# Substitutions in a minibinder for Verticillium N-acetylglutamate synthase

The target is N-acetylglutamate synthase from Verticillium, possibly just one domain of it.

Target sequence: MHISAPRPRDQPVRASTSTTSTTSTITTSSNMATAAPLPYHNKIFTSASNTANGEVSSATRFHYRQEGKIVWAEYGGGSIVKGFLIATVADDESLDMRYEHVNVGGALMTGRCRSVPERLADGRLRMHETWRWTSGDGTAGESVVEEVRE

Starting binder sequence: MSVKKEIKKYKKEIKKVLKEAKKEFPEYKEAVEIMQETMYMVFPYAEAYNPEVLDLFEKARLKKAKDNKELQKKLKELYKLLKKLVKAVKKQ

Predicted complex (target, then binder):
Amino acid sequence: MHISAPRPRDQPVRASTSTTSTTSTITTSSNMATAAPLPYHNKIFTSASNTANGEVSSATRFHYRQEGKIVWAEYGGGSIVKGFLIATVADDESLDMRYEHVNVGGALMTGRCRSVPERLADGRLRMHETWRWTSGDGTAGESVVEEVRE
Amino acid sequence: MSVKKEIKKYKKEIKKVLKEAKKEFPEYKEAVEIMQETMYMVFPYAEAYNPEVLDLFEKARLKKAKDNKELQKKLKELYKLLKKLVKAVKKQ
Repeated sequence: MHISAPRPRDQPVRASTSTTSTTSTITTSSNMATAAPLPYHNKIFTSASNTANGEVSSATRFHYRQEGKIVWAEYGGGSIVKGFLIATVADDESLDMRYEHVNVGGALMTGRCRSVPERLADGRLRMHETWRWTSGDGTAGESVVEEVRE
Repeated sequence: MSVKKEIKKYKKEIKKVLKEAKKEFPEYKEAVEIMQETMYMVFPYAEAYNPEVLDLFEKARLKKAKDNKELQKKLKELYKLLKKLVKAVKKQ
């Protein structure tokens, strides 16, 4: 199950000094060909597929934000009224994510997700997600979300 | 009291609320697990958290708990502390 909702604006400024940003002046080379700085910041994602036990659909929009290795998003749409996810970027570039949302039935759902990026030929991100509910029946699933242009 | 001490105090109080909820509401295992997950999301990332989302989550939990006044009271206590924590971290 993958997730989103929009409500940006209380974005804290994460300390930039010690969290890996320090190498930008000396060693900008190692991933320049494959990744932009802050690849999730101000990106919109939607679901391309989800297993049947998930609640996210192609009507759901995820408004991603990023500061250093902290990624978060608000989401909504389809069967989801409002959701929030937060993640850290791991050393292998995957996202270690937790999420929480209210669905149209009024239930508060929670889960965890490992989200693995793939860069598409047109430059968009596609995320391959393995997730598990930490509420309800505790089942697991898989999903794909993709960056939306326009 | 300094902002750093306020943050430590609020985190301690939130952990206490969760511990109490686990003991007092064993028949509401899911509600307590969701309280714990919310704590895990807020503690490390309070500076990124949108406090208006917390209001929506509180409302949904209170609606589901409408038949248990003591659980409602514990939930209100939790969300009050979570919002104080977010506010204190944003002042830092």

None of these binders has been made or tested, so every structure and binding effect is a prediction.

## E47K+N50A

The E47K+N50A mutant is scored against the starting design, and its predicted binding is worse. In the binder's loop between helices 2 and 3, E47 makes no lasting target contact and N50 only grazes target E74. The mutant cannot be placed reliably, and these sparse contacts do not explain why.

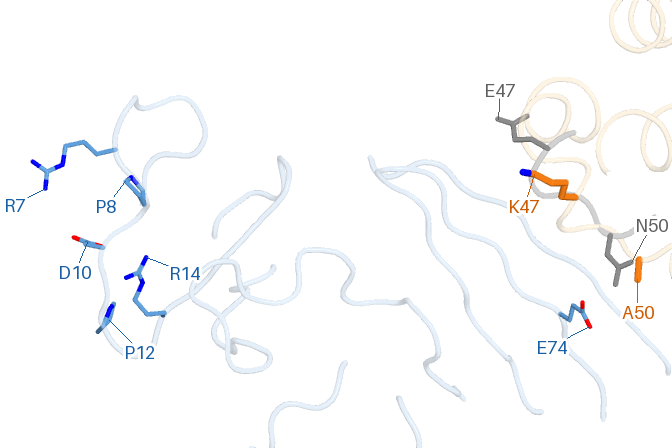
E47K+N50A near target R7, P8 and E74, with old side chains gray, new ones orange and target residues blue. Only one of the repeated predictions is pictured each time, with dashes for its possible hydrogen bonds; a bond that most other predictions lack is treated as absent in the text.

## I34K

The predicted effect of I34K on target engagement is a large reduction. I34, on binder helix 2, rests against target T110; with lysine, no dependable binding mode emerges. A flexible, charged side chain probably replaces this compact nonpolar contact poorly.

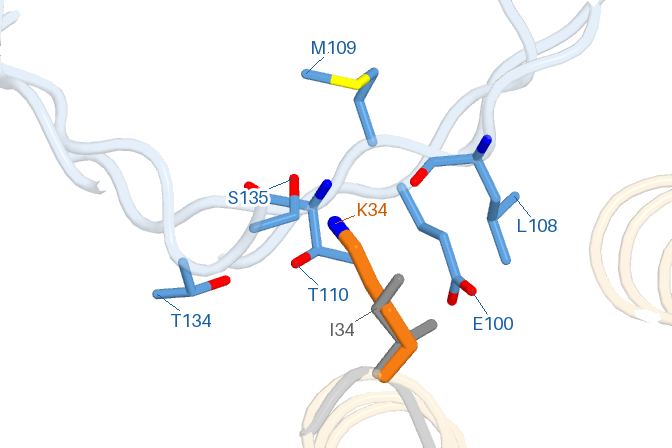
I34K laid onto the earlier pose, near target L108, T110 and S135.

## N50H+Y79E

Consider N50H+Y79E. Relative to the best design so far, predicted affinity falls sharply. Binder N50 brushes target E74, while Y79 on helix 4 lightly touches target E100 and L108. The mutant's placement is uncertain. A new carboxylate near target E100 could be repelled, but the histidine may also contribute.

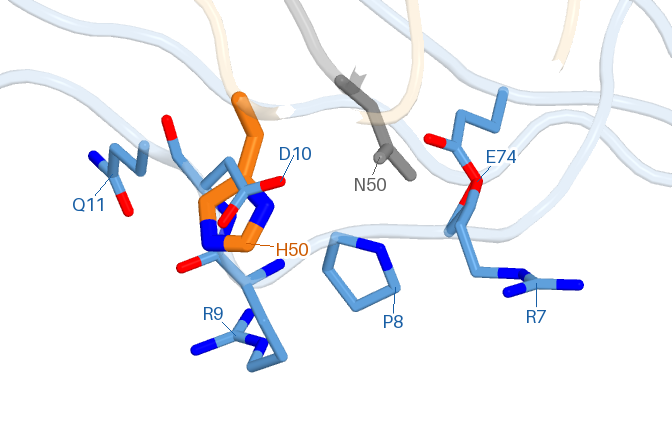
N50H laid onto the earlier pose, near target E74 and R7 to Q11.

## I34F+V53Q

Modelled binding deteriorates greatly after I34F+V53Q. Binder I34 originally meets target T110, and V53 on helix 3 just reaches target E74. The mutant has no trustworthy pose. Phenylalanine may be too bulky at 34, or glutamine too polar at 53.

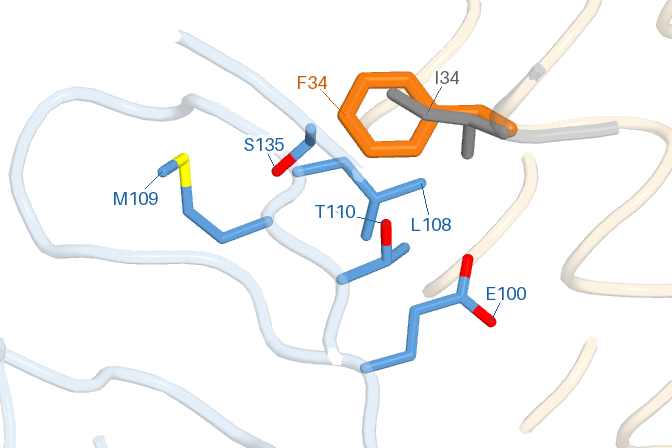
I34F laid onto the earlier pose, near target E100, L108 and T110.

## E37Y

The E37Y mutant is predicted to bind far worse than the best design so far. E37, on binder helix 2, forms salt bridges with target R98 and R112. Tyrosine cannot supply the negative charge these arginines pair with, which likely explains why the model no longer settles on a pose.

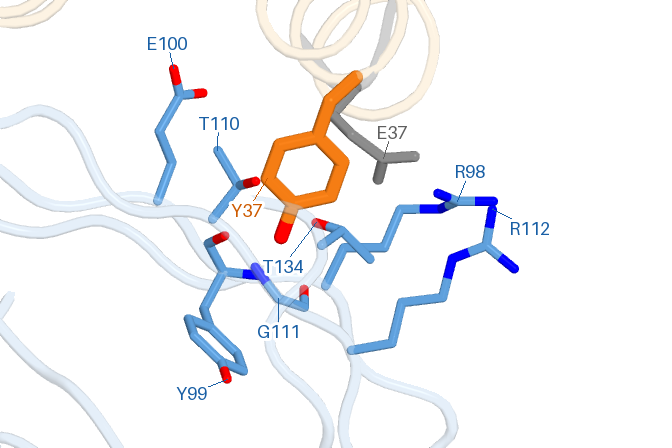
E37Y laid onto the earlier pose, near target R98, T110 and R112.

## N50D+E52Q

The computed effect of N50D+E52Q on target engagement is a reduction. Binder N50 skims target E74, and E52 on helix 3 has no consistent target partner. The mutant's position is unresolved. Aspartate might repel target E74, although charge alone would not explain the losses in the other N50 mutants.

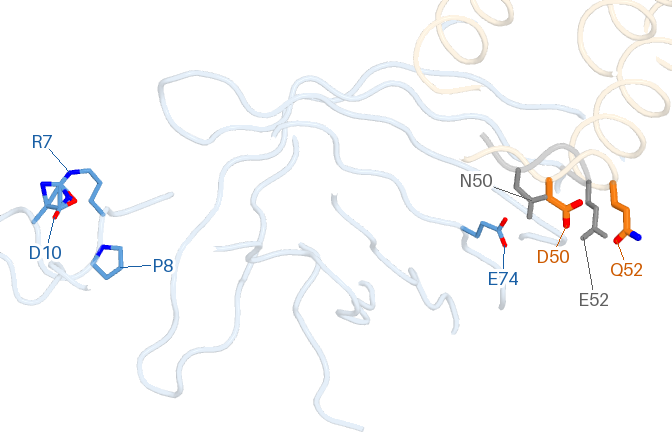
N50D+E52Q near target R7, P8, D10 and E74.

## F57I

Consider F57I: predicted affinity is much lower than for the best design so far. The ring of F57, on binder helix 3, lies across target E100, H101, V102 and L108. The isoleucine mutant cannot be docked with confidence. Isoleucine is also hydrophobic, so this strand surface seems to need the ring's size and flat shape.

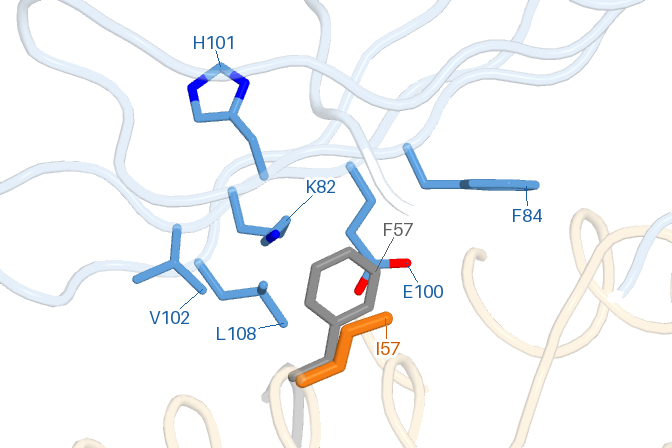
F57I laid onto the earlier pose, near target E100, H101, V102 and L108.

## L78F

Predicted binding improves after L78F, and this mutant becomes the best design so far. Neither leucine nor phenylalanine at this helix 4 position keeps in contact with the target, so contacts do not account for the gain. The larger side chain might steady the binder's own fold.

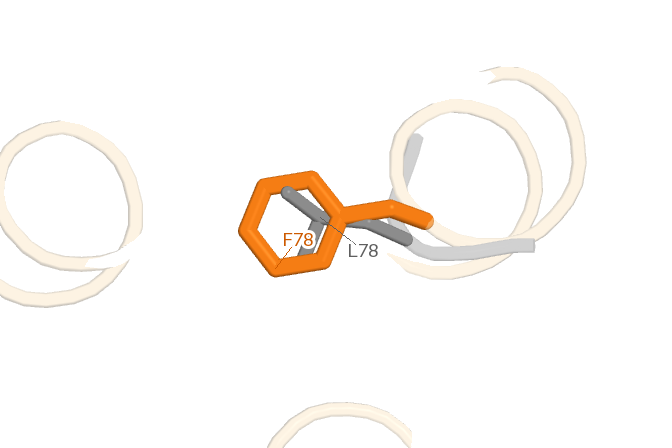
L78F, with no target residue close enough to be drawn.

## L56W+R61Y

The L56W+R61Y mutant is predicted to bind about as well as the best design so far, and is not carried forward. On binder helix 3, L56 lies against target K82, and tryptophan extends this contact to V81. Tyrosine at 61 touches target L108, as arginine does. Binder V53 also settles against target E74 and F84, yet the extra contacts bring no clear net benefit.

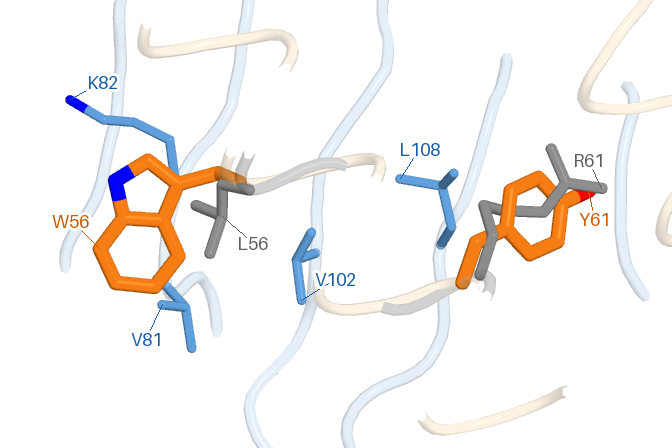
L56W+R61Y near target V81, K82, V102 and L108.

## I34T+F57Y

The predicted effect of I34T+F57Y on target engagement is a steep drop. In the best design so far, binder I34 leans on target S135, while F57 covers target E100 to V102 and L108. No reliable pose is found for the mutant. Both substitutions add a hydroxyl to a nonpolar contact, and either could be costly to bury.

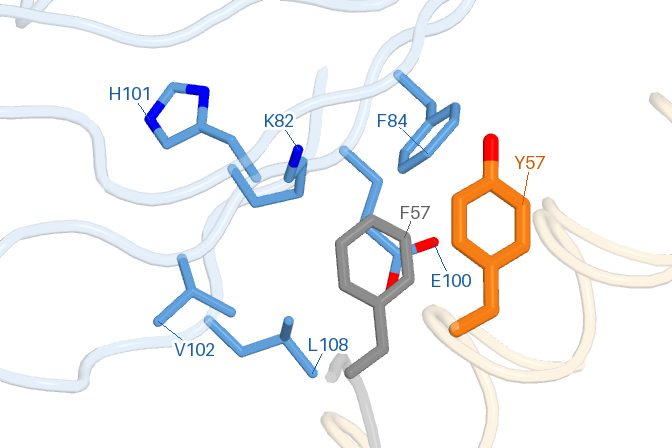
F57Y near target E100, H101, V102 and L108.

## M41Q+R61Q

Consider M41Q+R61Q. Predicted affinity rises greatly, making this the best design so far. M41, on binder helix 2, nestles against target F84, R98, Y99 and E100. Glutamine instead hydrogen-bonds to the backbone of target F84 and R98 and touches I86. Binder Q61 retains arginine's contact with target L108, and binder T38 now packs against target E100.

The new hydrogen bonds may help, as may removing a charge beside the target's leucine. This mutant cannot separate the two.

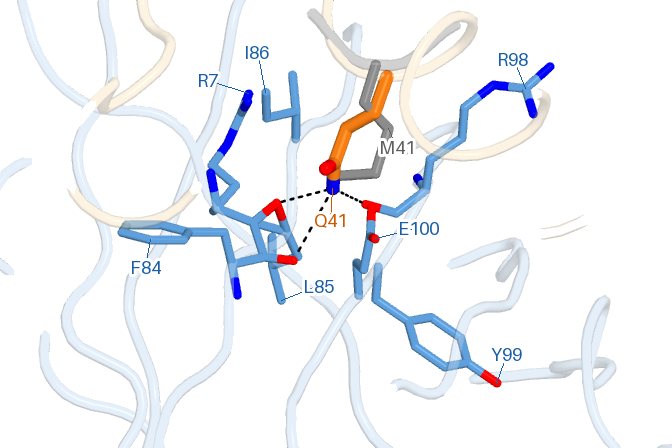
M41Q near target F84, I86, R98 and E100.

## A60H

Modelled binding deteriorates severely after A60H. Alanine, on binder helix 3, sits against target V102. Histidine keeps that contact, reaches target G106 and hydrogen-bonds to its backbone. Elsewhere, however, binder T38 loses its packing with target E100, and binder Y45 with target I86. The larger side chain probably shifts the binder, costing more than it gains locally.

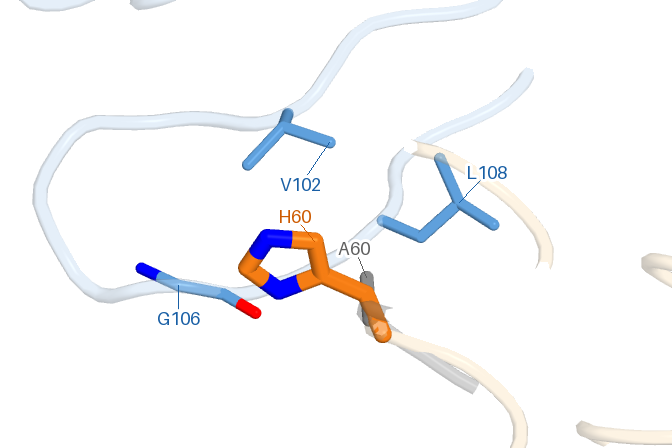
A60H near target V102, G106 and L108.

## A46G+V53F

The A46G+V53F mutant is judged better in predicted binding and becomes the best design so far. Binder loop position 46 has no stable target contact as alanine or glycine. Valine at 53 only grazes target K82 and F84, whereas phenylalanine spreads over E74, K82, G83 and F84. Binder E37 also gains a hydrogen bond to target T134.

Target G83 has no side chain and plausibly leaves room for the ring, though a contribution from A46G cannot be excluded.

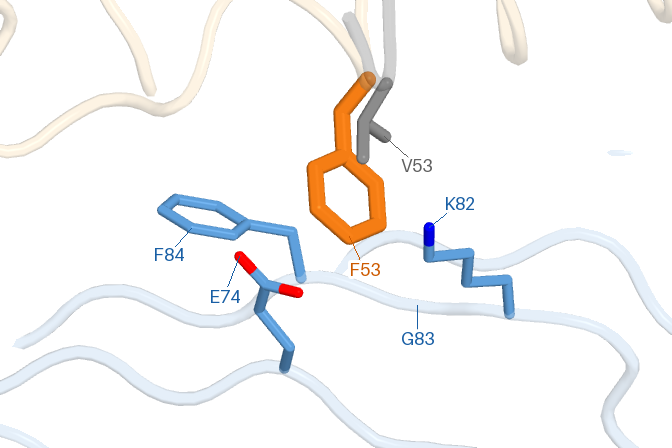
V53F near target E74, K82, G83 and F84.

## E37K+A60G

The computed effect of E37K+A60G on target engagement is a large loss. Binder E37 pairs with target R98, rests on T110 and T134, and hydrogen-bonds to T134. Binder A60 only brushes target V102, G106 and L108. The mutant has no convincing pose. Like tyrosine, lysine removes the acid at 37, and it may also repel the arginine; glycine could additionally loosen helix 3.

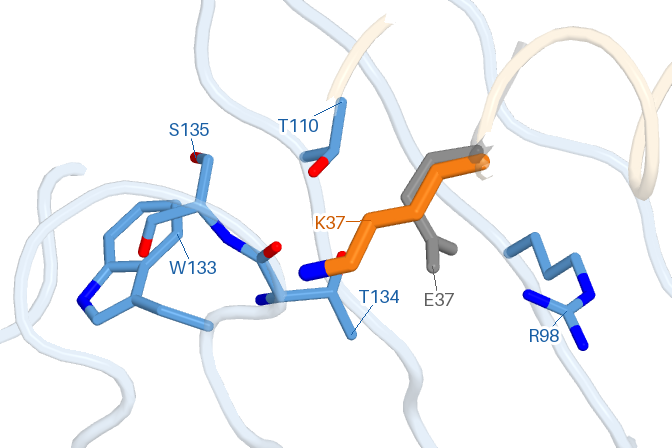
E37K laid onto the earlier pose, near target R98, T110 and T134.

## Q41M

Consider Q41M, which restores the original residue. Predicted affinity rises, and this is now the best design so far. Methionine gives up glutamine's backbone hydrogen bonds but fits against target F84, L85, I86, R98 and Y99. Binder Y49 gains contact with target I86, and binder F57 with target H101.

In this background, nonpolar packing appears worth more than those hydrogen bonds. The earlier gain may therefore owe more to R61Q, although A46G+V53F has since changed the context.

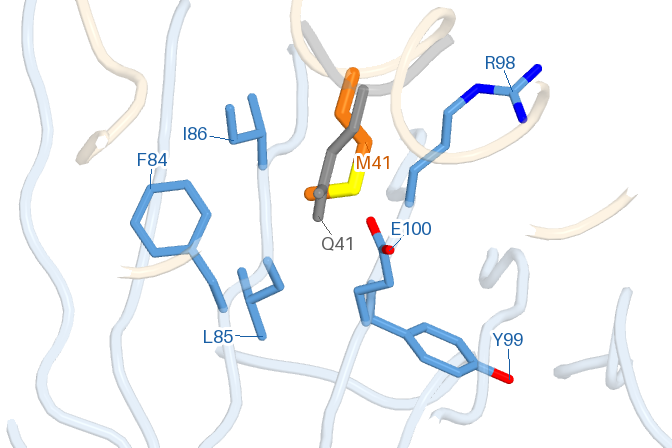
Q41M near target F84, L85, I86, R98 and Y99.

## E30V+F53N

Predicted binding deteriorates markedly after E30V+F53N. E30, on binder helix 2, hydrogen-bonds to the backbone of target G136; valine's side chain cannot, and merely skims S135 and G136. At binder position 53, asparagine only grazes target K82, G83 and F84, which the ring covers along with E74. Either loss could explain the result.

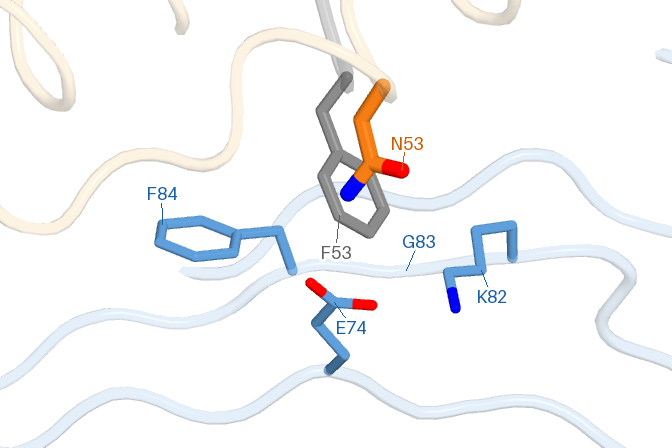
F53N near target E74, K82, G83 and F84.

## The final design

The overall best design carries A46G+V53F+R61Q+L78F, with methionine back at 41. It is predicted to bind far better than the starting design, and its interface is modelled with confidence.

Final binder sequence: MSVKKEIKKYKKEIKKVLKEAKKEFPEYKEAVEIMQETMYMVFPYGEAYNPEFLDLFEKAQLKKAKDNKELQKKLKEFYKLLKKLVKAVKKQ

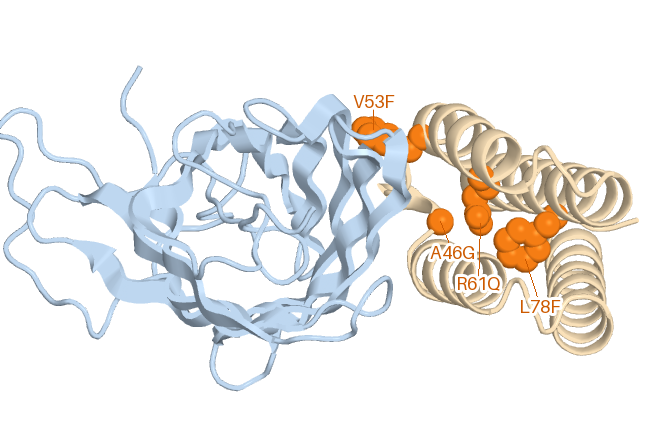
The final complex, with the target pale blue, the binder pale orange and side chains that differ from the start as orange spheres.

## What the predictions favor against this target

The predictions favor nonpolar side chains laid across the target's strands. Binder M41 suits the patch around target F84, I86 and Y99, where glutamine is workable but weaker in the direct comparison. F57 covers target V102 and L108, and F53 fills the space over target G83, though its benefit is never isolated. Compact I34 meets target L108, T110 and S135. From the binder's loop, Y45 and Y49 add contacts around target I86, and A48 touches target W72.

Polar contacts accompany this packing. The best supported is an acid at binder position 37, paired with target R98. The final model also has hydrogen bonds from binder E30 to the target G136 backbone, binder T38 to target E100, and binder N50 to target E74. Binder position 61 accommodates neutral glutamine beside target L108, and F78 is favored without a steady target contact.

The predictions argue against lysine at binder position 34, removing the acid at 37, shrinking the ring at 57, and adding bulk at 60. Every mutant that replaces N50 also fares worse, though always with a second substitution. Extra contacts alone are a poor guide, since a local gain can come with lost packing elsewhere.